# Nanobody substitutions against a bacterial YdcH family protein

The target was a YdcH family protein from bacteria.

Target sequence: MPVPHDLLADLHVTADAFQALIDKDQTLHGLHKEYNAKDKEVLAAEKNGTNDAAVTRLRRERLLIKDKIERIIHPPK

Starting nanobody, numbered sequentially along the chain: QVQLQESGGGLVQAGGSLRLSCAASGSISNAYSVGWYRQAPGKEREFVAAIYLESITLYADSVKGRFTISRDNAKNTVYLQMNSLKPEDTAVYYCAVRLSASRSDYYWGQGTQVTVSS

Here is the predicted structure of the unmutated complex.
Amino acid sequence: MPVPHDLLADLHVTADAFQALIDKDQTLHGLHKEYNAKDKEVLAAEKNGTNDAAVTRLRRERLLIKDKIERIIHPPK
Amino acid sequence: QVQLQESGGGLVQAGGSLRLSCAASGSISNAYSVGWYRQAPGKEREFVAAIYLESITLYADSVKGRFTISRDNAKNTVYLQMNSLKPEDTAVYYCAVRLSASRSDYYWGQGTQVTVSS
Repeated sequence: MPVPHDLLADLHVTADAFQALIDKDQTLHGLHKEYNAKDKEVLAAEKNGTNDAAVTRLRRERLLIKDKIERIIHPPK
Repeated sequence: QVQLQESGGGLVQAGGSLRLSCAASGSISNAYSVGWYRQAPGKEREFVAAIYLESITLYADSVKGRFTISRDNAKNTVYLQMNSLKPEDTAVYYCAVRLSASRSDYYWGQGTQVTVSS
């Protein structure tokens, strides 16, 4: 199954810890919802054979949401 | 403004233990996160452990079960108890505090060297 990159693995957080964080942090909760919605858009575009430029744009948008989440959880590199 | 100072590093044989301390110049009891990061020569800084929102603890997979983060709010101090140390744990360890979700609120210590000999 072409599973999207595991957001939790990339952030080095456990699912339980991340769930606890989003339960207490409304900004992080909202970003997680945005990430999931964008991820669904990416998967649909990849499955439907959408042109390469459109898929690349959607993937970039997903990455930007991930970066916002990462900056809340960890210091910038 | 918060100033952070780490201590407790040193040279230790594999299998040994060290306890790091991070003393803060002011209150960190309400910080969004307090945590530890480490950097080995030639590598990017990596996450070790942190406490978020007073009570949510998080550990990197590589240290889970061996390291324990804790804090003493009365002393404005964060601790990292490191057990079962391995040569791979050799790094400079940094204390980091995030006062709010904003990136401008990140504060760092100067780092303390931990060297684990085989």

All structures and binding effects described here came from computation rather than measurement.

## Candidate 1

The substitutions p.Tyr59Gly and p.Arg103Lys changed the binder's CDR2 and CDR3, respectively. Tyr59 only grazed the target's His12, and Arg103 had no lasting contact.

The predicted verdict on the pair was essentially unchanged binding, so the starting design remained the baseline. Gly59 still grazed His12 and Lys103 found no steady partner, suggesting that neither side chain contributed much.

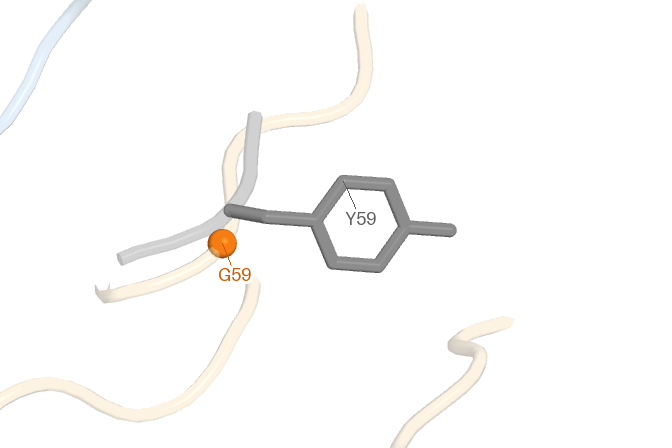
The p.Tyr59Gly site, with the old side chain gray and the new orange; target residues, blue in close-ups, are too distant to appear. Here and below, any dashes link polar atoms that lie close in one sampled model; the description keeps to bonds found in a majority of the models.

## Candidate 2

Next came p.Ile56Thr in CDR2 and p.Tyr106Gly in CDR3. Ile56 lay against the target's helical Ala20 and Leu21, and Tyr106 against His74 and Pro75 in its C-terminal tail.

With the binder modified this way, predicted affinity fell, and the baseline stood. The complex could not be modelled reliably. Threonine is smaller and more polar than isoleucine, and glycine has no side chain, so either could have cost nonpolar packing.

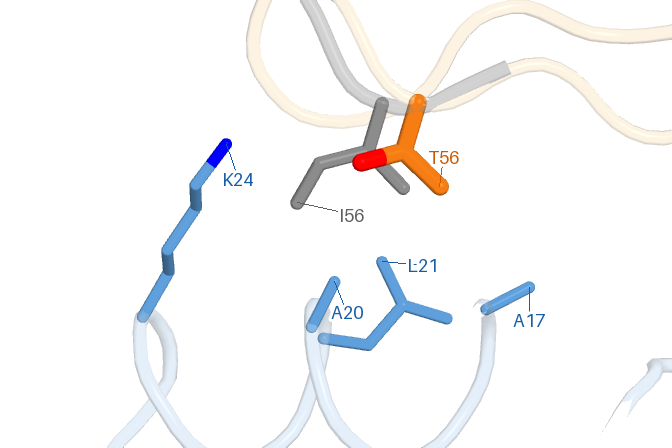
The p.Ile56Thr substitution beside target Ala17, Ala20, Leu21 and Lys24.

## Candidate 3

This candidate combined p.Tyr52Glu in CDR2 with p.Arg103Pro. Tyr52 rested on the target's Leu21 and Ile73 and hydrogen-bonded to the Ile73 backbone, while Arg103 had no regular partner.

On the prediction, this variant might well bind far less tightly than the baseline, and it was dropped. No dependable binding mode emerged. A carboxylate would suit those greasy target residues poorly, though proline could also have distorted CDR3.

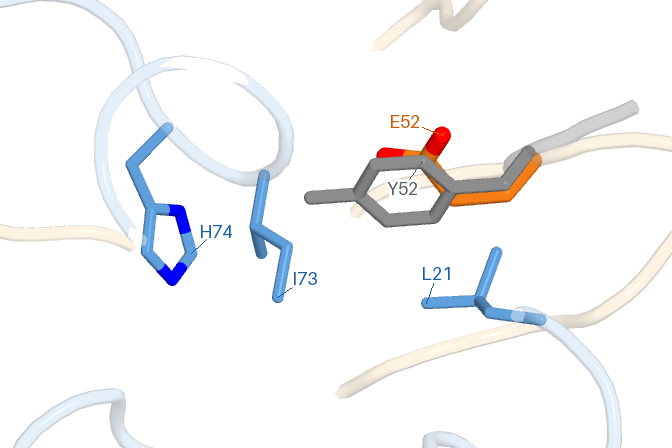
The p.Tyr52Glu variant laid onto the earlier design's pose, with target Leu21, Ile73 and His74.

## Candidate 4

Here p.Leu58Tyr in CDR2 accompanied p.Tyr106Phe. Leu58 contacted the target's Val13 and Ala17, and Tyr106 its His74 and Pro75.

For this variant, we expected binding much weaker than the baseline's, and neither change was kept. Its placement on the target was uncertain. A bulky ring at 58 may have crowded the start of the target helix, but the lost hydroxyl at 106 could not be excluded as a cause.

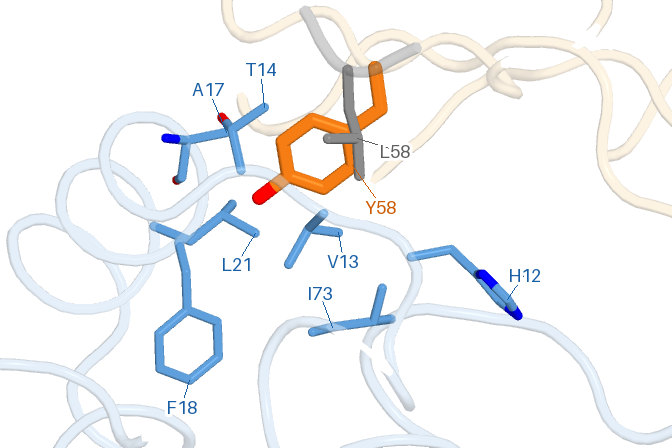
The p.Leu58Tyr substitution among target residues including Val13, Thr14, Ala17 and Phe18.

## Candidate 5

The binder received p.Leu53Tyr in CDR2 and p.Tyr106Trp. Leu53 leaned on the target's Lys24, and Tyr106 still covered His74 and Pro75.

With both in place, the target was predicted to be engaged better, and this became the baseline. Tyr53 reached across the target's Leu21, Lys24 and Asp25, hydrogen-bonding to Asp25. Trp106 spread from Ile73 to Pro76, plausibly because a broad indole suits the histidine and proline rings there. Either substitution could have supplied the gain.

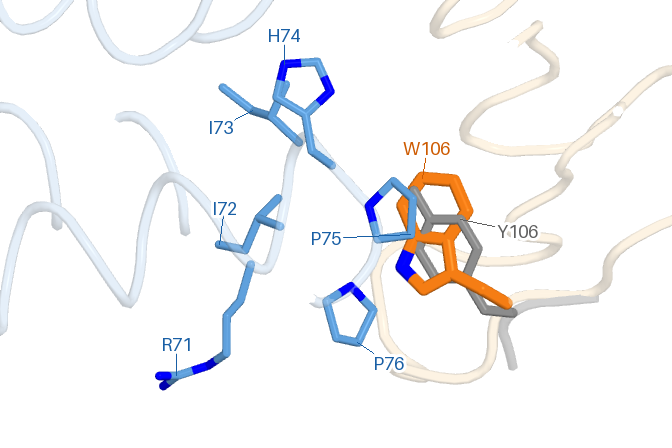
The p.Tyr106Trp substitution against the target stretch from Arg71 to Pro76.

## Candidate 6

Both p.Ile56Ala and p.Leu58Ile fell in CDR2. In the new baseline, Ile56 covered the target's Ala17, Ala20 and Leu21, and Leu58 touched Val13 and Ala17.

The computed verdict was sharply reduced binding, leaving the baseline as it was. Ile58 kept the same partners, whereas Ala56 only brushed Ala17. That pointed to the shortened side chain at 56, since the target's small alanines leave a shallow surface that the binder must reach out to cover.

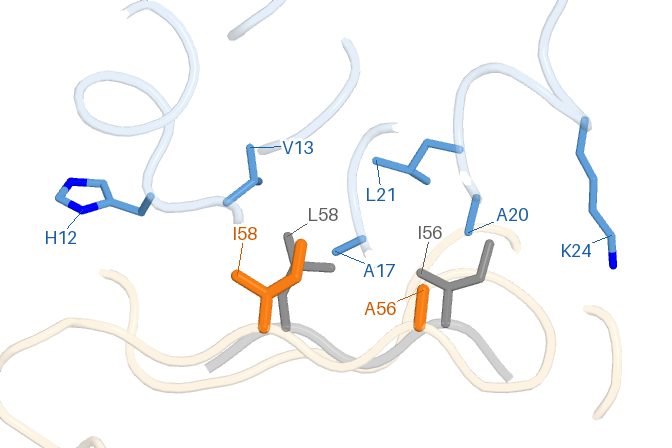
The p.Leu58Ile and p.Ile56Ala substitutions near target Val13, Ala17, Ala20 and Leu21.

## Candidate 7

This candidate paired p.Tyr32Phe in CDR1 with the reversion p.Tyr53Leu. Both tyrosines hydrogen-bonded to the target's Asp25; Tyr32 also touched Ile72, and Tyr53 lay along Leu21 and Lys24.

Through these substitutions, predicted affinity rose, and both entered the baseline. Phe32 nestled among the target's Leu21, Asp25, Leu28 and Ile72, while Leu53 retained Leu21 and Lys24. Elsewhere, the binder's Ser55 gained a hydrogen bond to Lys24, Ala101 met Thr27, and Arg98 traded its bond to the Ile72 backbone for packing on that residue. Shedding the hydroxyl probably let ring 32 settle into a largely hydrophobic patch, although that change was not tested alone.

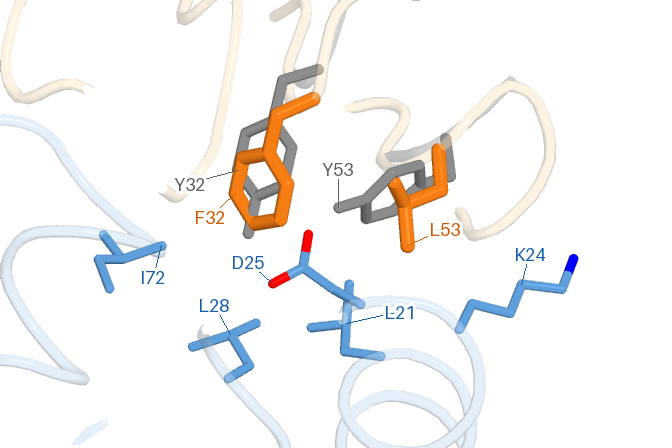
The p.Tyr32Phe and p.Tyr53Leu substitutions with target Leu21, Lys24, Asp25, Leu28 and Ile72.

## Candidate 8

CDR3 took p.Arg98Ile and p.Ala101Asn. Arg98 hydrogen-bonded to the target's Arg71 backbone and lay against Ile72, while Ala101 touched Thr27.

This variant might well bind much less tightly, by the prediction, and was set aside. Ile98 contacted the target's His74 and Pro75 instead, and Asn101 hydrogen-bonded to Asp25. The binder's Trp106 exchanged Ile73 for Pro76, Phe32 lost Leu21, and framework Arg45 lost its bond to the Pro76 backbone. The new contacts apparently came at the expense of the wider fit.

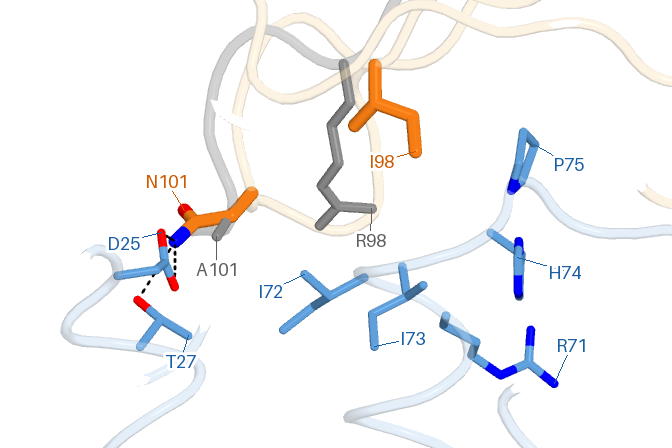
The p.Arg98Ile and p.Ala101Asn substitutions near target Asp25, Thr27 and Arg71 through Pro75.

## Candidate 9

The substitutions were p.Tyr52Ile and p.Trp106Tyr. Tyr52 bridged the target's Leu21 and Ile73, bonding to the latter's backbone, and Trp106 covered Ile73, His74 and Pro75.

We expected far weaker binding than the baseline's, so neither was retained. The model gave no trustworthy arrangement. Because Tyr106 had been workable in the starting design, suspicion fell on Ile52, which is hydrophobic but lacks tyrosine's reach and hydroxyl.

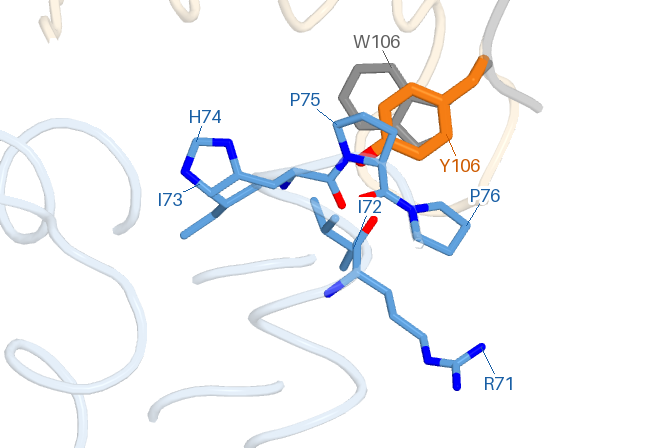
The p.Trp106Tyr variant laid onto the earlier design's pose, beside target Arg71 through Pro76.

## Candidate 10

Here p.Leu53Tyr returned alongside p.Leu58Gln. Leu53 touched the target's Leu21 and Lys24, and Leu58 touched Val13.

With these in place, the target was engaged about as well in the model, and the baseline was kept. Tyr53 regained its hydrogen bond to Asp25, and Gln58 contacted Val13 and Ala17 while bonding to the Thr14 backbone. However, the binder's Phe32 lost Leu21 and Asp25, and Ser55 lost its bond to Lys24, so gains and losses may have cancelled.

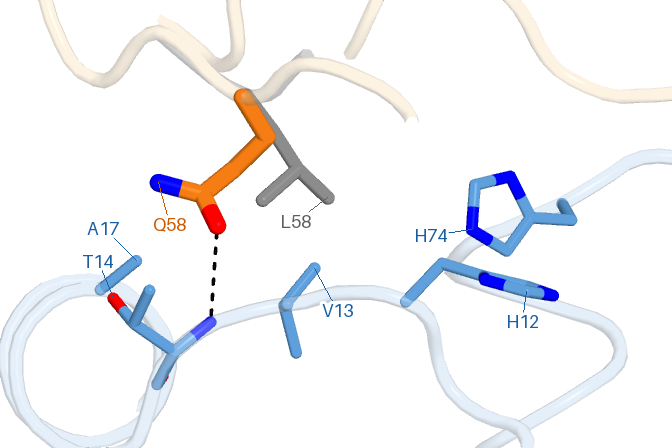
The p.Leu58Gln substitution near target His12, Val13, Thr14 and Ala17.

## Candidate 11

This candidate carried p.Arg98Leu and p.Trp106Tyr. Arg98 engaged the target's Arg71 backbone and Ile72, and Trp106 spanned Ile73 to Pro75.

The predicted verdict was roughly unchanged binding, and the baseline stayed. Leu98 preserved the Ile72 contact. Tyr106 lay against Arg71 and His74 through Pro76 and hydrogen-bonded to the Arg71 and Ile72 backbones, perhaps standing in for the arginine. The binder's Phe32 lost Leu21, and Ser55 its bond to Lys24. This tolerance strengthened the case against Ile52 in candidate 9.

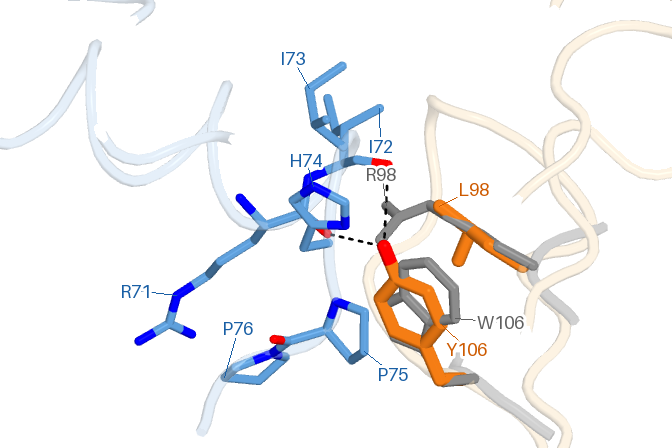
The p.Trp106Tyr and p.Arg98Leu substitutions along target Arg71 through Pro76.

## Candidate 12

Next were p.Tyr52Asn and, in CDR3, p.Ser102Lys. Tyr52 held the target's Leu21 and Ile73, whereas Ser102 merely skimmed Thr27.

With the binder so modified, computed affinity fell steeply, and the pair was discarded. No clear docking geometry was found. Asparagine can hydrogen-bond but probably could not replace the ring's length and packing, although Lys102 might have contributed too.

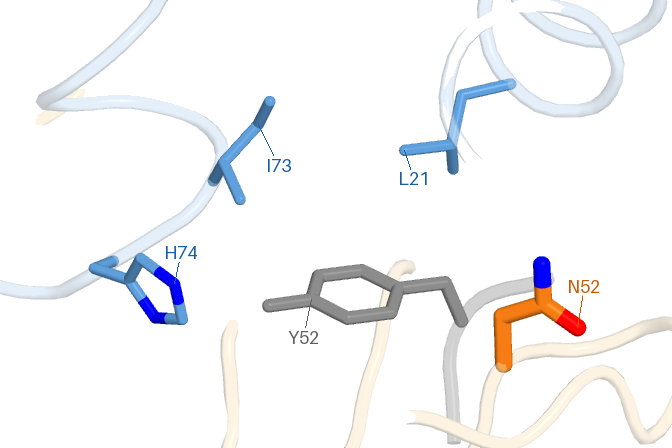
The p.Tyr52Asn variant laid onto the earlier design's pose, with target Leu21, Ile73 and His74.

## Candidate 13

The reversion p.Phe32Tyr came with p.Ser102Thr. Phe32 sat among the target's Leu21, Asp25, Leu28 and Ile72, and Ser102 was barely within reach of Thr27.

As modelled, this variant might well bind far less tightly, and the baseline held. Tyr32 hydrogen-bonded to Asp25 again but left both leucines, and Thr102 made no stable contact. The contacts gained elsewhere in candidate 7 vanished, and new ones, including the binder's Phe47 on target His12, did not appear to compensate. This supported a preference for phenylalanine at 32, without clearing Thr102.

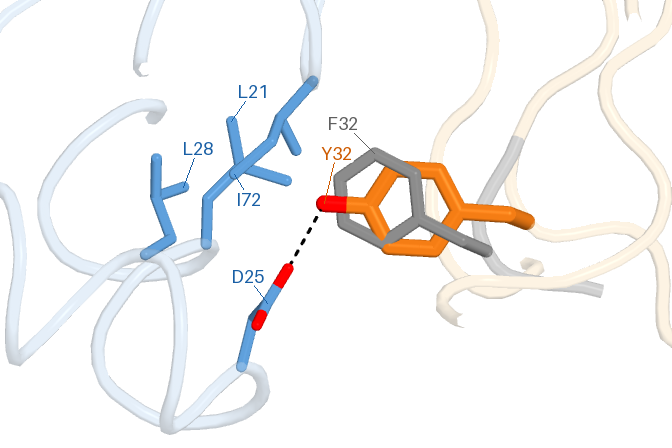
The p.Phe32Tyr substitution amid target Leu21, Asp25, Leu28 and Ile72.

## Candidate 14

Here p.Leu58Gln was combined with p.Arg98Leu. Leu58 touched the target's Val13, and Arg98 its Ile72 and the Arg71 backbone.

We expected binding on par with the baseline's, and neither was adopted. Gln58 contacted Val13 and Ala17 and hydrogen-bonded to both the backbone and side chain of Thr14, while Leu98 kept Ile72. The binder's Tyr37 gained packing on His74, and Ser55 lost its bond to Lys24. Arginine's backbone bond thus seemed dispensable even without Tyr106, at least alongside Gln58.

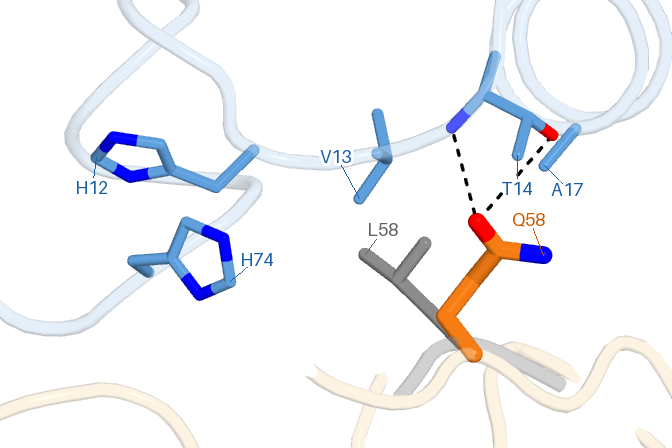
The p.Leu58Gln substitution beside target Val13, Thr14, Ala17 and His74.

## Candidate 15

The binder received p.Leu53Asp and p.Trp106Leu. Leu53 rested on the target's Leu21 and Lys24, and Trp106 on Ile73 through Pro75.

With these in place, predicted engagement was much worse, and neither was carried forward. The complex had no reliable geometry. Aspartate might have paired with Lys24, but would also have faced the target's greasy Leu21 and acidic Asp25, while Leu106 lacked a broad aromatic face. Either could explain the loss.

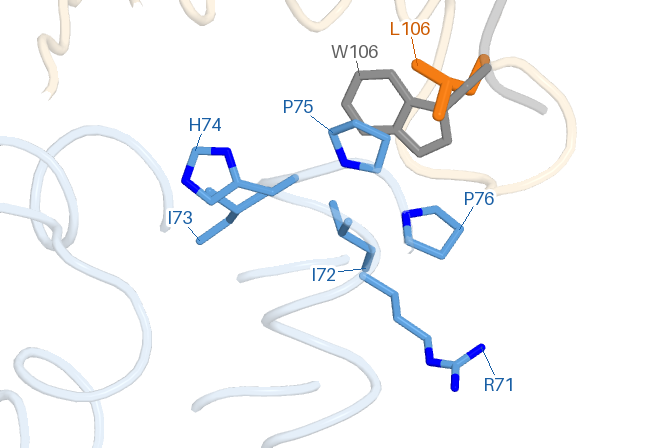
The p.Trp106Leu variant laid onto the earlier design's pose, beside target Arg71 through Pro76.

## Candidate 16

This candidate joined p.Phe32Ile to p.Ala101Asn. Phe32 occupied the target's patch of Leu21, Asp25, Leu28 and Ile72, and Ala101 contacted Thr27.

The computed verdict was greatly reduced binding, and the baseline remained. The binder could not be placed with confidence. Branched isoleucine may have filled the patch poorly, but Asn101 had also appeared in candidate 8, so the cause stayed ambiguous.

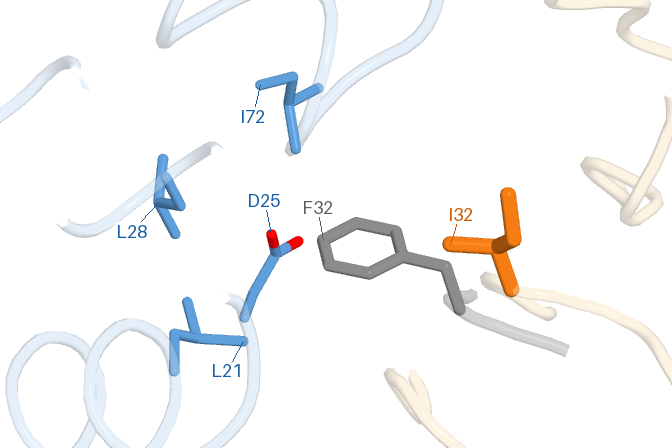
The p.Phe32Ile substitution with target Leu21, Asp25, Leu28 and Ile72.

## What the predictions favored

The best design was candidate 7, which differed from the start only by p.Tyr32Phe and p.Tyr106Trp. It was predicted to bind far better than the starting nanobody, with moderate confidence in the modelled interface.

Final sequence: QVQLQESGGGLVQAGGSLRLSCAASGSISNAFSVGWYRQAPGKEREFVAAIYLESITLYADSVKGRFTISRDNAKNTVYLQMNSLKPEDTAVYYCAVRLSASRSDWYWGQGTQVTVSS

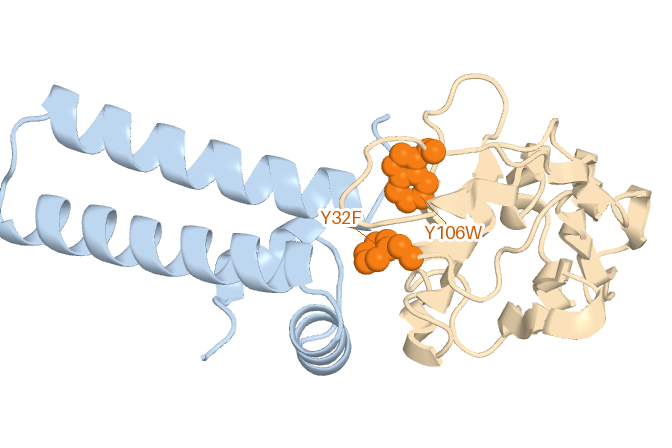
The final complex, with the target pale blue, the binder pale orange and side chains differing from the start as orange spheres.

The predictions favored broad aromatic and nonpolar coverage of the target's helices and tail. On the binder, that meant phenylalanine at 32 against Leu21, Leu28 and Ile72; tyrosine at 52 for both packing and the bond to the Ile73 backbone; and isoleucine at 56 over Ala17, Ala20 and Leu21. Position 106 suited tryptophan against the tail, with tyrosine comparable alongside Leu98.

The binder's unvaried framework also held that tail: Tyr37 and Phe47 met His74, Tyr37 and Trp108 met Pro75, Arg45 bonded to the Pro76 backbone, and Glu44 formed a salt bridge with Lys77.

There was latitude for leucine or tyrosine at binder position 53, leucine or glutamine at 58, and arginine or leucine at 98, but extra hydrogen bonds did not reliably improve predicted binding. The predictions disfavored variants that replaced Phe32 or Tyr52, shrank 56, removed the ring at 106, or introduced Asp53, Tyr58, Ile98 or Asn101. Because substitutions always came in pairs, each of these preferences remained an inference.